# Substitutions in a minibinder against a HigB toxin

The target is a bacterial HigB family toxin from a type II toxin-antitoxin system. Its site spans strands, neighbouring helices and loops, faced by a 73-residue minibinder.

Target sequence: MSLPVNNEWETSLKAWYKITKAAKWEHLLDLRQTFPSADSVGTCIVFNIHGNKCRLITRINFKWQLVYTLHVLDHAEYDNGRWKNDCDCD

Starting binder: MNLKEILERIEKAYTLGISESIKEFEEVLELVKDDREAFVIVLNKIIEYMKKRGEIVEESGGKIIVFPKELLN

Folding the sequences together gives this model.
């Protein structure tokens, strides 16, 4: 799998992908066993990638096992908060 | 709702914003959850439309993982 992000984050995103495709999560608690720092924001789940330098914003449907990657954000983009528009936070 | 109407709903949904389209896809999958043949048809159509709008769809480990084109640009 090749992602068109900068090389610094690509390796960490590939690691996330490998773990995620092998995981069998039925709910958020299962996901948190795999990624303890994952955070739920509205309908989105936020992963810390490459320490706190990158946030991966996802939407996950556990029933259908659909994992939708919405955004890969740096610190400034994450603090901006515009990504929350895709997460039913209003 | 019959299969034709569900497929039309999917066609309209893929032109929505990403979050809205995902909600619509999840709703239509729920409508066909108990009909294996219809479920496969509907799921494959959803994947087809995701690919049409430039998303990469990986089917692996009983999971579907989608990468939007913003990540691919």

All structures and outcomes here are computed, and none is measured in a laboratory. Substitutions are always in the binder, and each design is compared with the parent sequence, the best so far.

## Helix 2 and its surroundings

Q: Does S19->K + I22->Y + L29->K + P68->N push affinity up or down?

A: Far down, the prediction says. No reliable pose emerges. In the parent, S19 hydrogen-bonds to target D86, I22 rests on target R59 and Y68, L29 on target W64, and P68 on target T69. Lysine may poorly replace leucine's nonpolar contact.

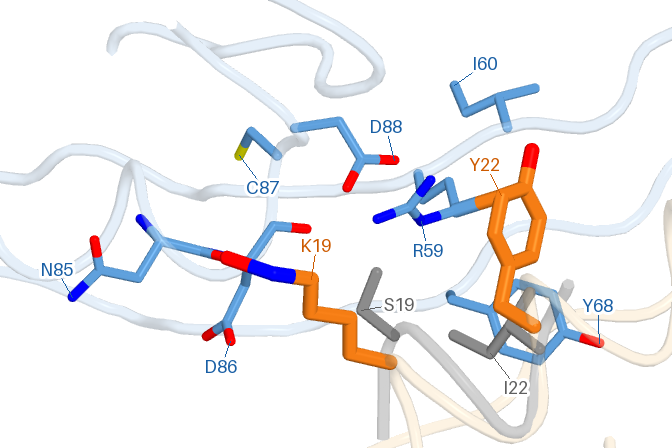
S19->K and I22->Y near target R59, Y68 and D86, with old side chains gray, new ones orange and target residues blue. Each close-up shows one of several predicted models, with close polar atoms joined by dashes; only those that persist from model to model count as bonds in the text.

Q: Does the I22->F + F39->R + I64->V + L71->Y variant hold the target more tightly?

A: Seemingly not; its predicted grip loosens greatly. F22 and Y71 touch more of the target and V64 keeps its strand pairing, so contacts explain little. R39 may be costly because it replaces a ring against target W64 with a charge.

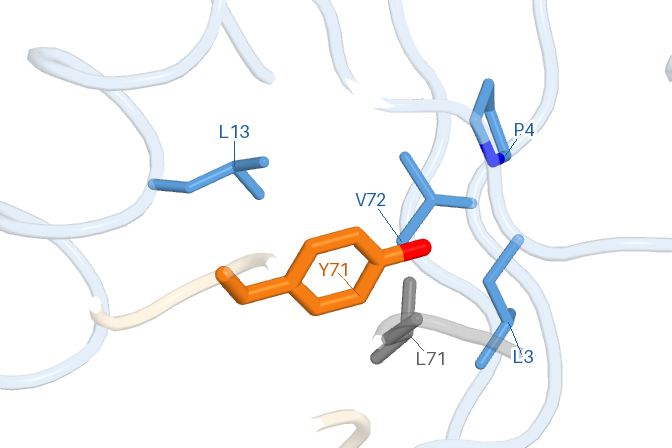
L71->Y near target L3 and V72, with the old binder laid onto the new pose.

Q: Consider K23->D + L29->R + E55->P + E58->L. Does it raise, lower or preserve binding?

A: It sharply lowers predicted binding, leaving no dependable pose. K23 forms a salt bridge with target D88, which aspartate would likely repel. Position 29, beside target W64, also gains a charge.

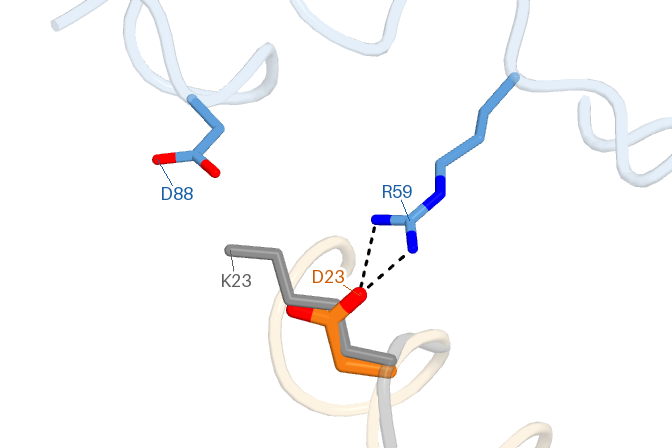
K23->D with target R59 and D88.

Q: Does I18->W + E30->D + K33->V + L71->Y leave the target bound more firmly?

A: No, far less firmly in the model. W18 reaches target Y68 and L70, D30 keeps the salt bridge to target K63, V33 removes a like charge beside it, and Y71 hydrogen-bonds to the target's L70–V72 backbone. Binder L72 loses target P4, but the contacts hardly explain the drop.

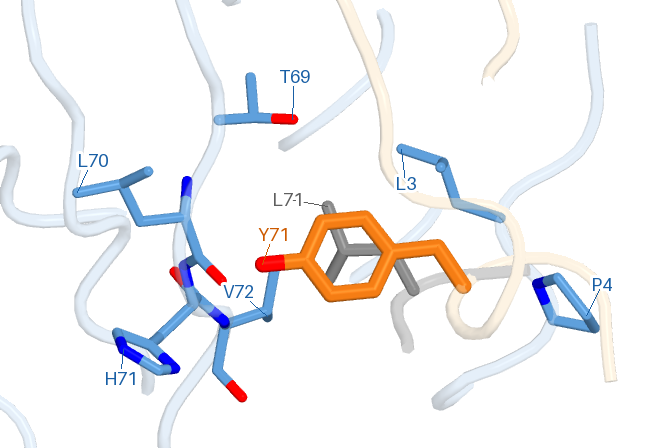
L71->Y with target L70, H71 and V72.

Q: How would E30->Y + K63->H + F67->L + P68->F change engagement with the target?

A: It greatly weakens predicted engagement. Y30 forfeits the salt bridge to target K63. H63 touches only target K24, losing hydrogen bonds to target A23 and Q65. Where F67 lies against target M1, L3, Y17 and T69, the smaller leucine just grazes T69, as does F68.

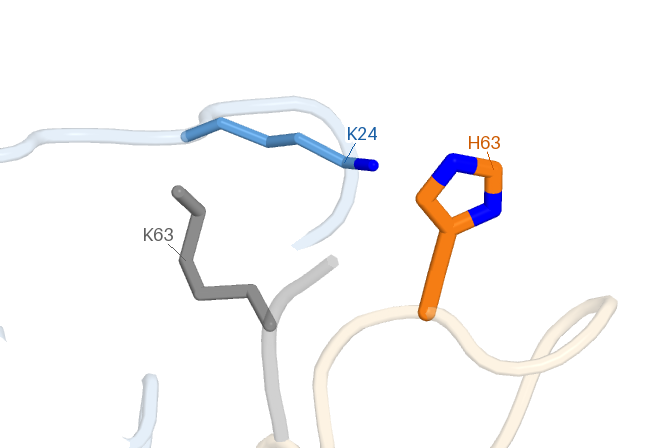
K63->H near target K24, with the old binder laid onto the new pose.

Q: Does I22->V + S60->H hurt binding?

A: No, predicted binding is essentially unchanged, and the parent sequence stays. V22 still covers target R59 and Y68. H60 adds a hydrogen bond to target Y17 and leans on target K21, without net benefit.

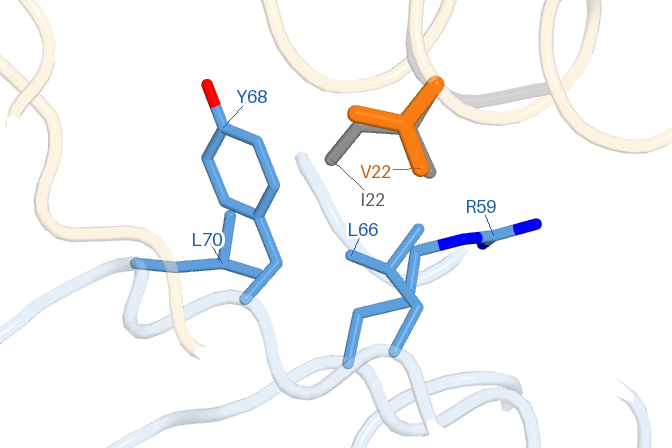
I22->V with target R59 and Y68.

Q: Which way does I22->R + E26->K + G62->F + L72->T move affinity?

A: Steeply down, by prediction, with no trustworthy pose. Target R59 pairs with binder E26 and touches I22, so making both positive plausibly repels it. F62 also adds bulk to a loop near target Q65.

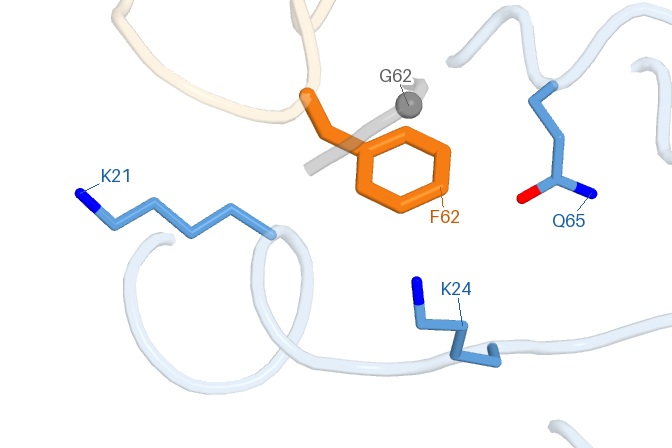
G62->F near target K24 and Q65, with the variant laid onto the earlier pose.

Q: Does the S19->V + E58->M variant grip more tightly?

A: Seemingly yes; predicted binding improves, and this becomes the parent sequence. V19 trades serine's hydrogen bond for packing on target L70, still touching D86. M58 shifts from target M1 to Y17. Both plausibly cover nonpolar surface better, though neither is tested alone.

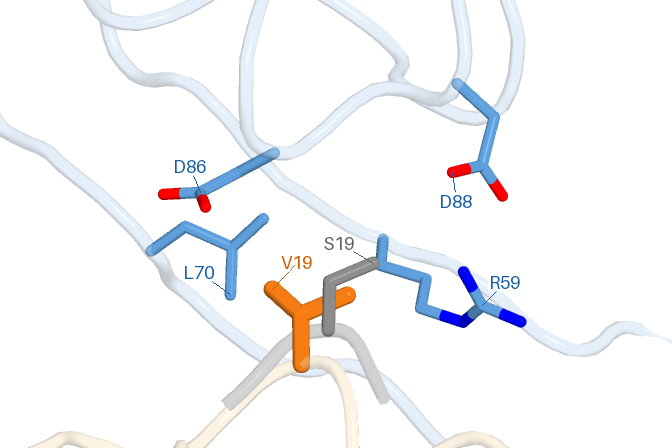
S19->V with target L70 and D86.

## The strands and the helix beside them

Q: Consider L29->F + F67->W. What happens to binding?

A: Predicted binding falls. F29 still meets target W64. W67 reaches target L3, P4 and V5 but leaves Y17, while binder S60 loses target K21. The larger rings may fit less well.

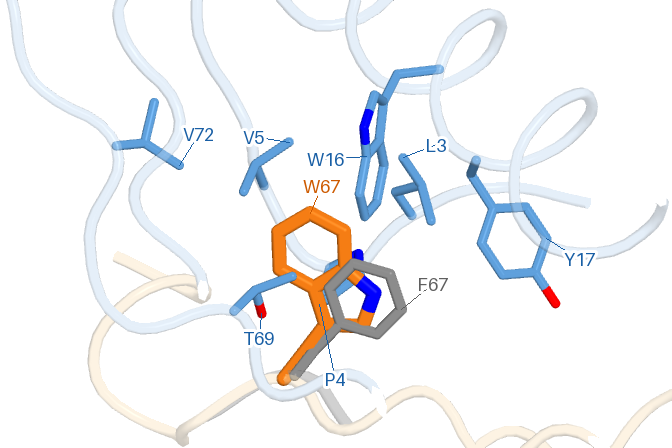
F67->W with target L3, P4, V5 and Y17.

Q: Is the target bound more firmly with V19->T + S60->L?

A: No, much less firmly, according to the prediction. T19 hydrogen-bonds to target D86 but gives up L70, suggesting that nonpolar contact matters more here. L60 touches target Y17 and K21, while binder K63 and I65 lose target V67 and T20, respectively.

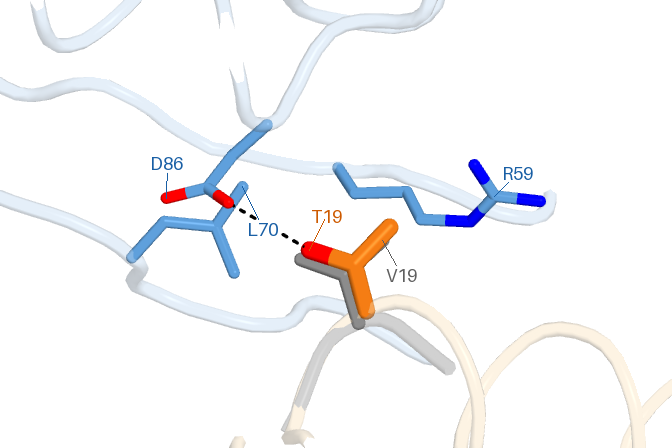
V19->T with target L70 and D86.

Q: How would I22->Y + V66->I alter engagement?

A: It leaves predicted engagement about the same, and neither substitution is kept. Y22 exchanges target R59 for L70 while retaining Y68. I66 preserves the hydrogen bonds to target V67 and T69, which use its backbone and so can survive a side-chain swap.

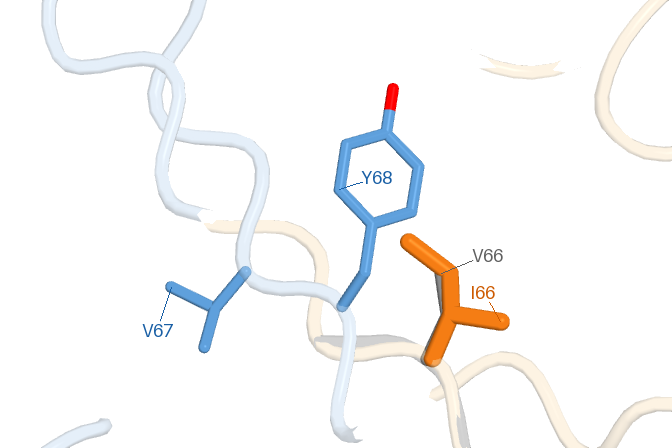
V66->I with target V67 and Y68.

Q: Does I18->P + K63->R + E70->Q + L72->I harm binding?

A: Yes, predicted binding suffers badly. R63 keeps hydrogen bonds to target A23 and Q65, but I72 leaves target M1 and L3, and P18 and Q70 lose faint contacts. Proline may also distort helix 2, since it lacks a backbone NH.

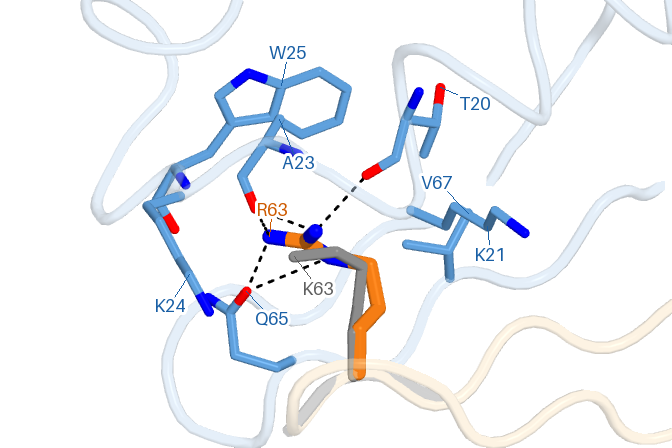
K63->R with target T20, A23 and Q65.

Q: Does E26->N + E30->Q + S60->E + K63->D send affinity up or down?

A: Far down in the model, which finds no convincing pose. The neutral amides cannot keep the salt bridges to target R59 and K63. At binder position 63, aspartate is probably too short to span target T20, A23 and Q65.

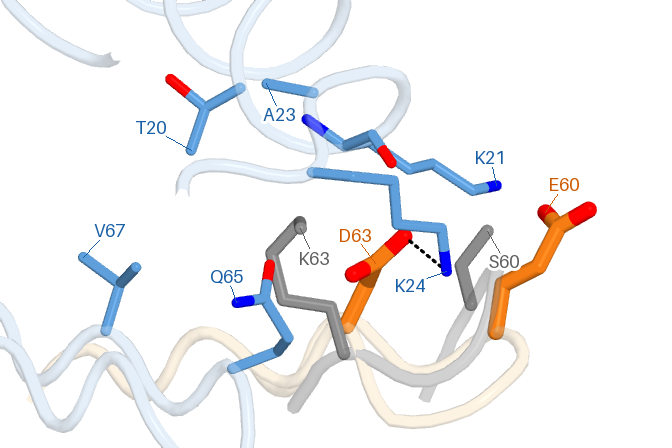
K63->D and S60->E near target K21, A23 and Q65.

## The paired strand and the tail loop

Q: Does the K12->R + V28->A + I56->L + P68->S variant hold on more tightly?

A: Seemingly yes; its predicted grip tightens, and all four substitutions carry forward. R12 and A28 make no steady target contact, while L56 gains target P4. Unlike proline, S68 has a backbone NH, and it hydrogen-bonds with target T69 and L70. The binder's tail also pairs with target P4 and N6, suggesting that it settles differently.

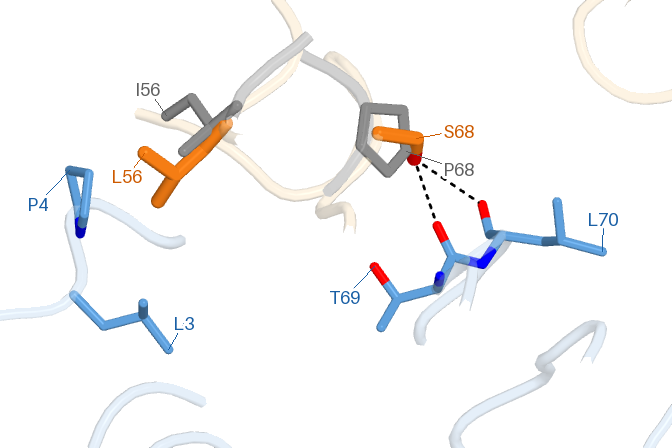
P68->S and I56->L with target P4, T69 and L70.

Q: Consider E26->K + V66->G. Is binding raised, lowered or preserved?

A: Predicted binding is greatly lowered, with no credible pose. Lysine reverses the charge facing target R59. Glycine removes the side chain resting on target Y68 and may loosen the paired strand. Either could be responsible.

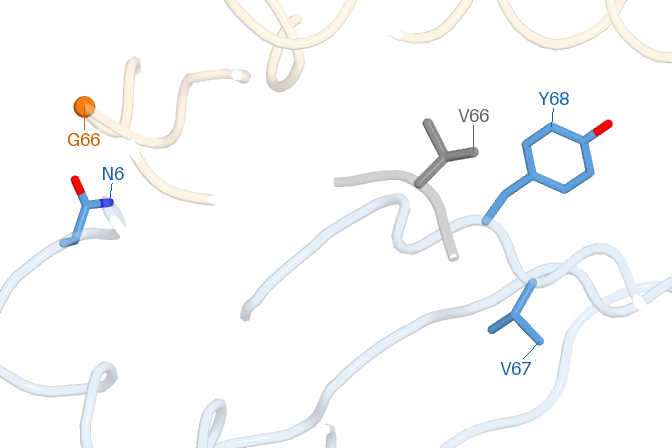
V66->G near target V67 and Y68, with the variant laid onto the earlier pose.

Q: Does S60->H + L71->V bind the target more firmly than the parent does?

A: Yes, more firmly by prediction, making this the parent sequence. H60 hydrogen-bonds to target Y17. Compact V71 nestles against target L13, L56 and T69–V72, with a backbone hydrogen bond to target N7. Histidine brings no gain alongside V22 earlier, hinting that valine 71 matters, though it is not isolated.

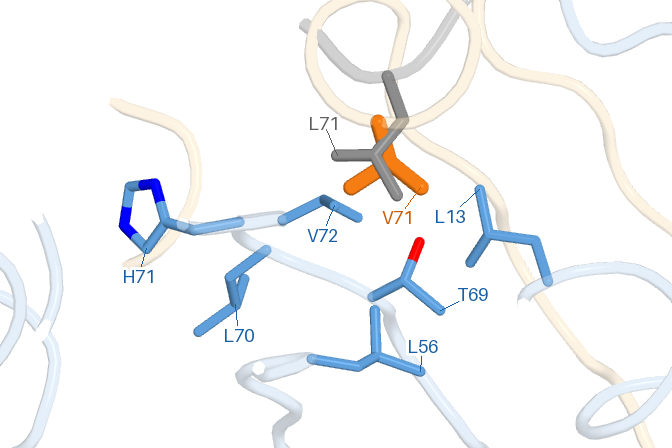
L71->V with target L13, L56 and V72.

Q: How would M58->E + V71->I affect engagement?

A: It weakens predicted engagement. E58 hydrogen-bonds to target Y17 but loses target M1. I71 loses target L13, L56 and N7, suggesting that one extra carbon is too much for this recess.

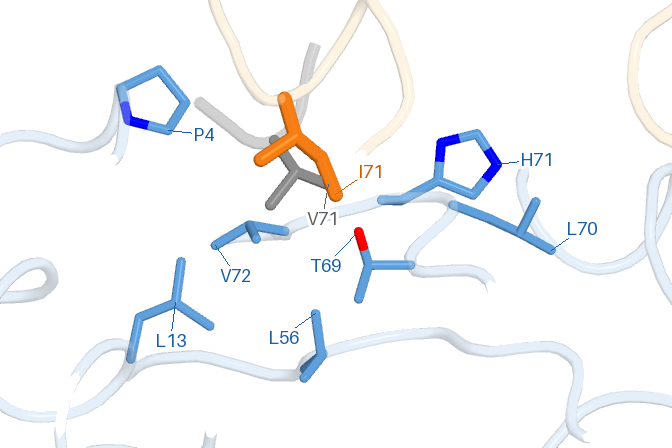
V71->I with target L13, L56 and V72.

## What the target wants

The best design carries K12->R + S19->V + V28->A + I56->L + E58->M + S60->H + P68->S + L71->V. It is predicted to bind far better than the start, with a confidently modelled interface.

Final binder: MNLKEILERIERAYTLGIVESIKEFEEALELVKDDREAFVIVLNKIIEYMKKRGELVMEHGGKIIVFSKEVLN

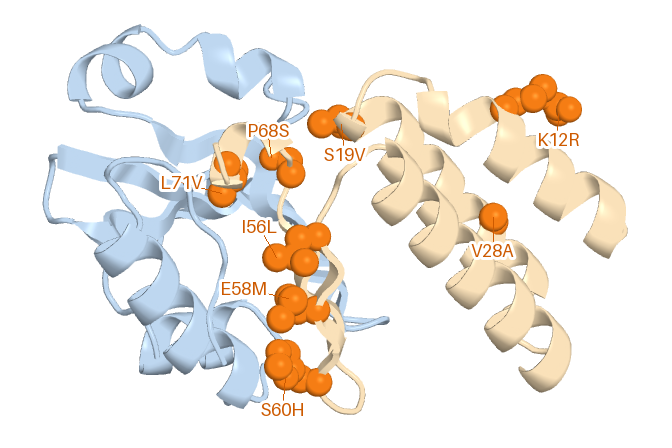
The final complex, with the target pale blue, the binder pale orange and changed side chains as orange spheres.

The predictions favor a binder strand at 64–66 paired with target Q65–T69, with I65 and F67 against the target's helix at W16 and Y17. They favor nonpolar V19 on target L70, M58 and H60 around target Y17, serine at 68 and compact valine at 71. On helix 2, they favor K23, E26 and E30 opposite target D88, R59 and K63, with binder L29 and F39 covering target W64. Position 22 appears to tolerate valine, isoleucine or tyrosine.

Because substitutions come in groups, individual preferences remain inferences. The predictions argue against breaking those charge pairs, putting charges at 29 or 39, placing proline in helix 2 or glycine in the paired strand, and enlarging 67 or 71.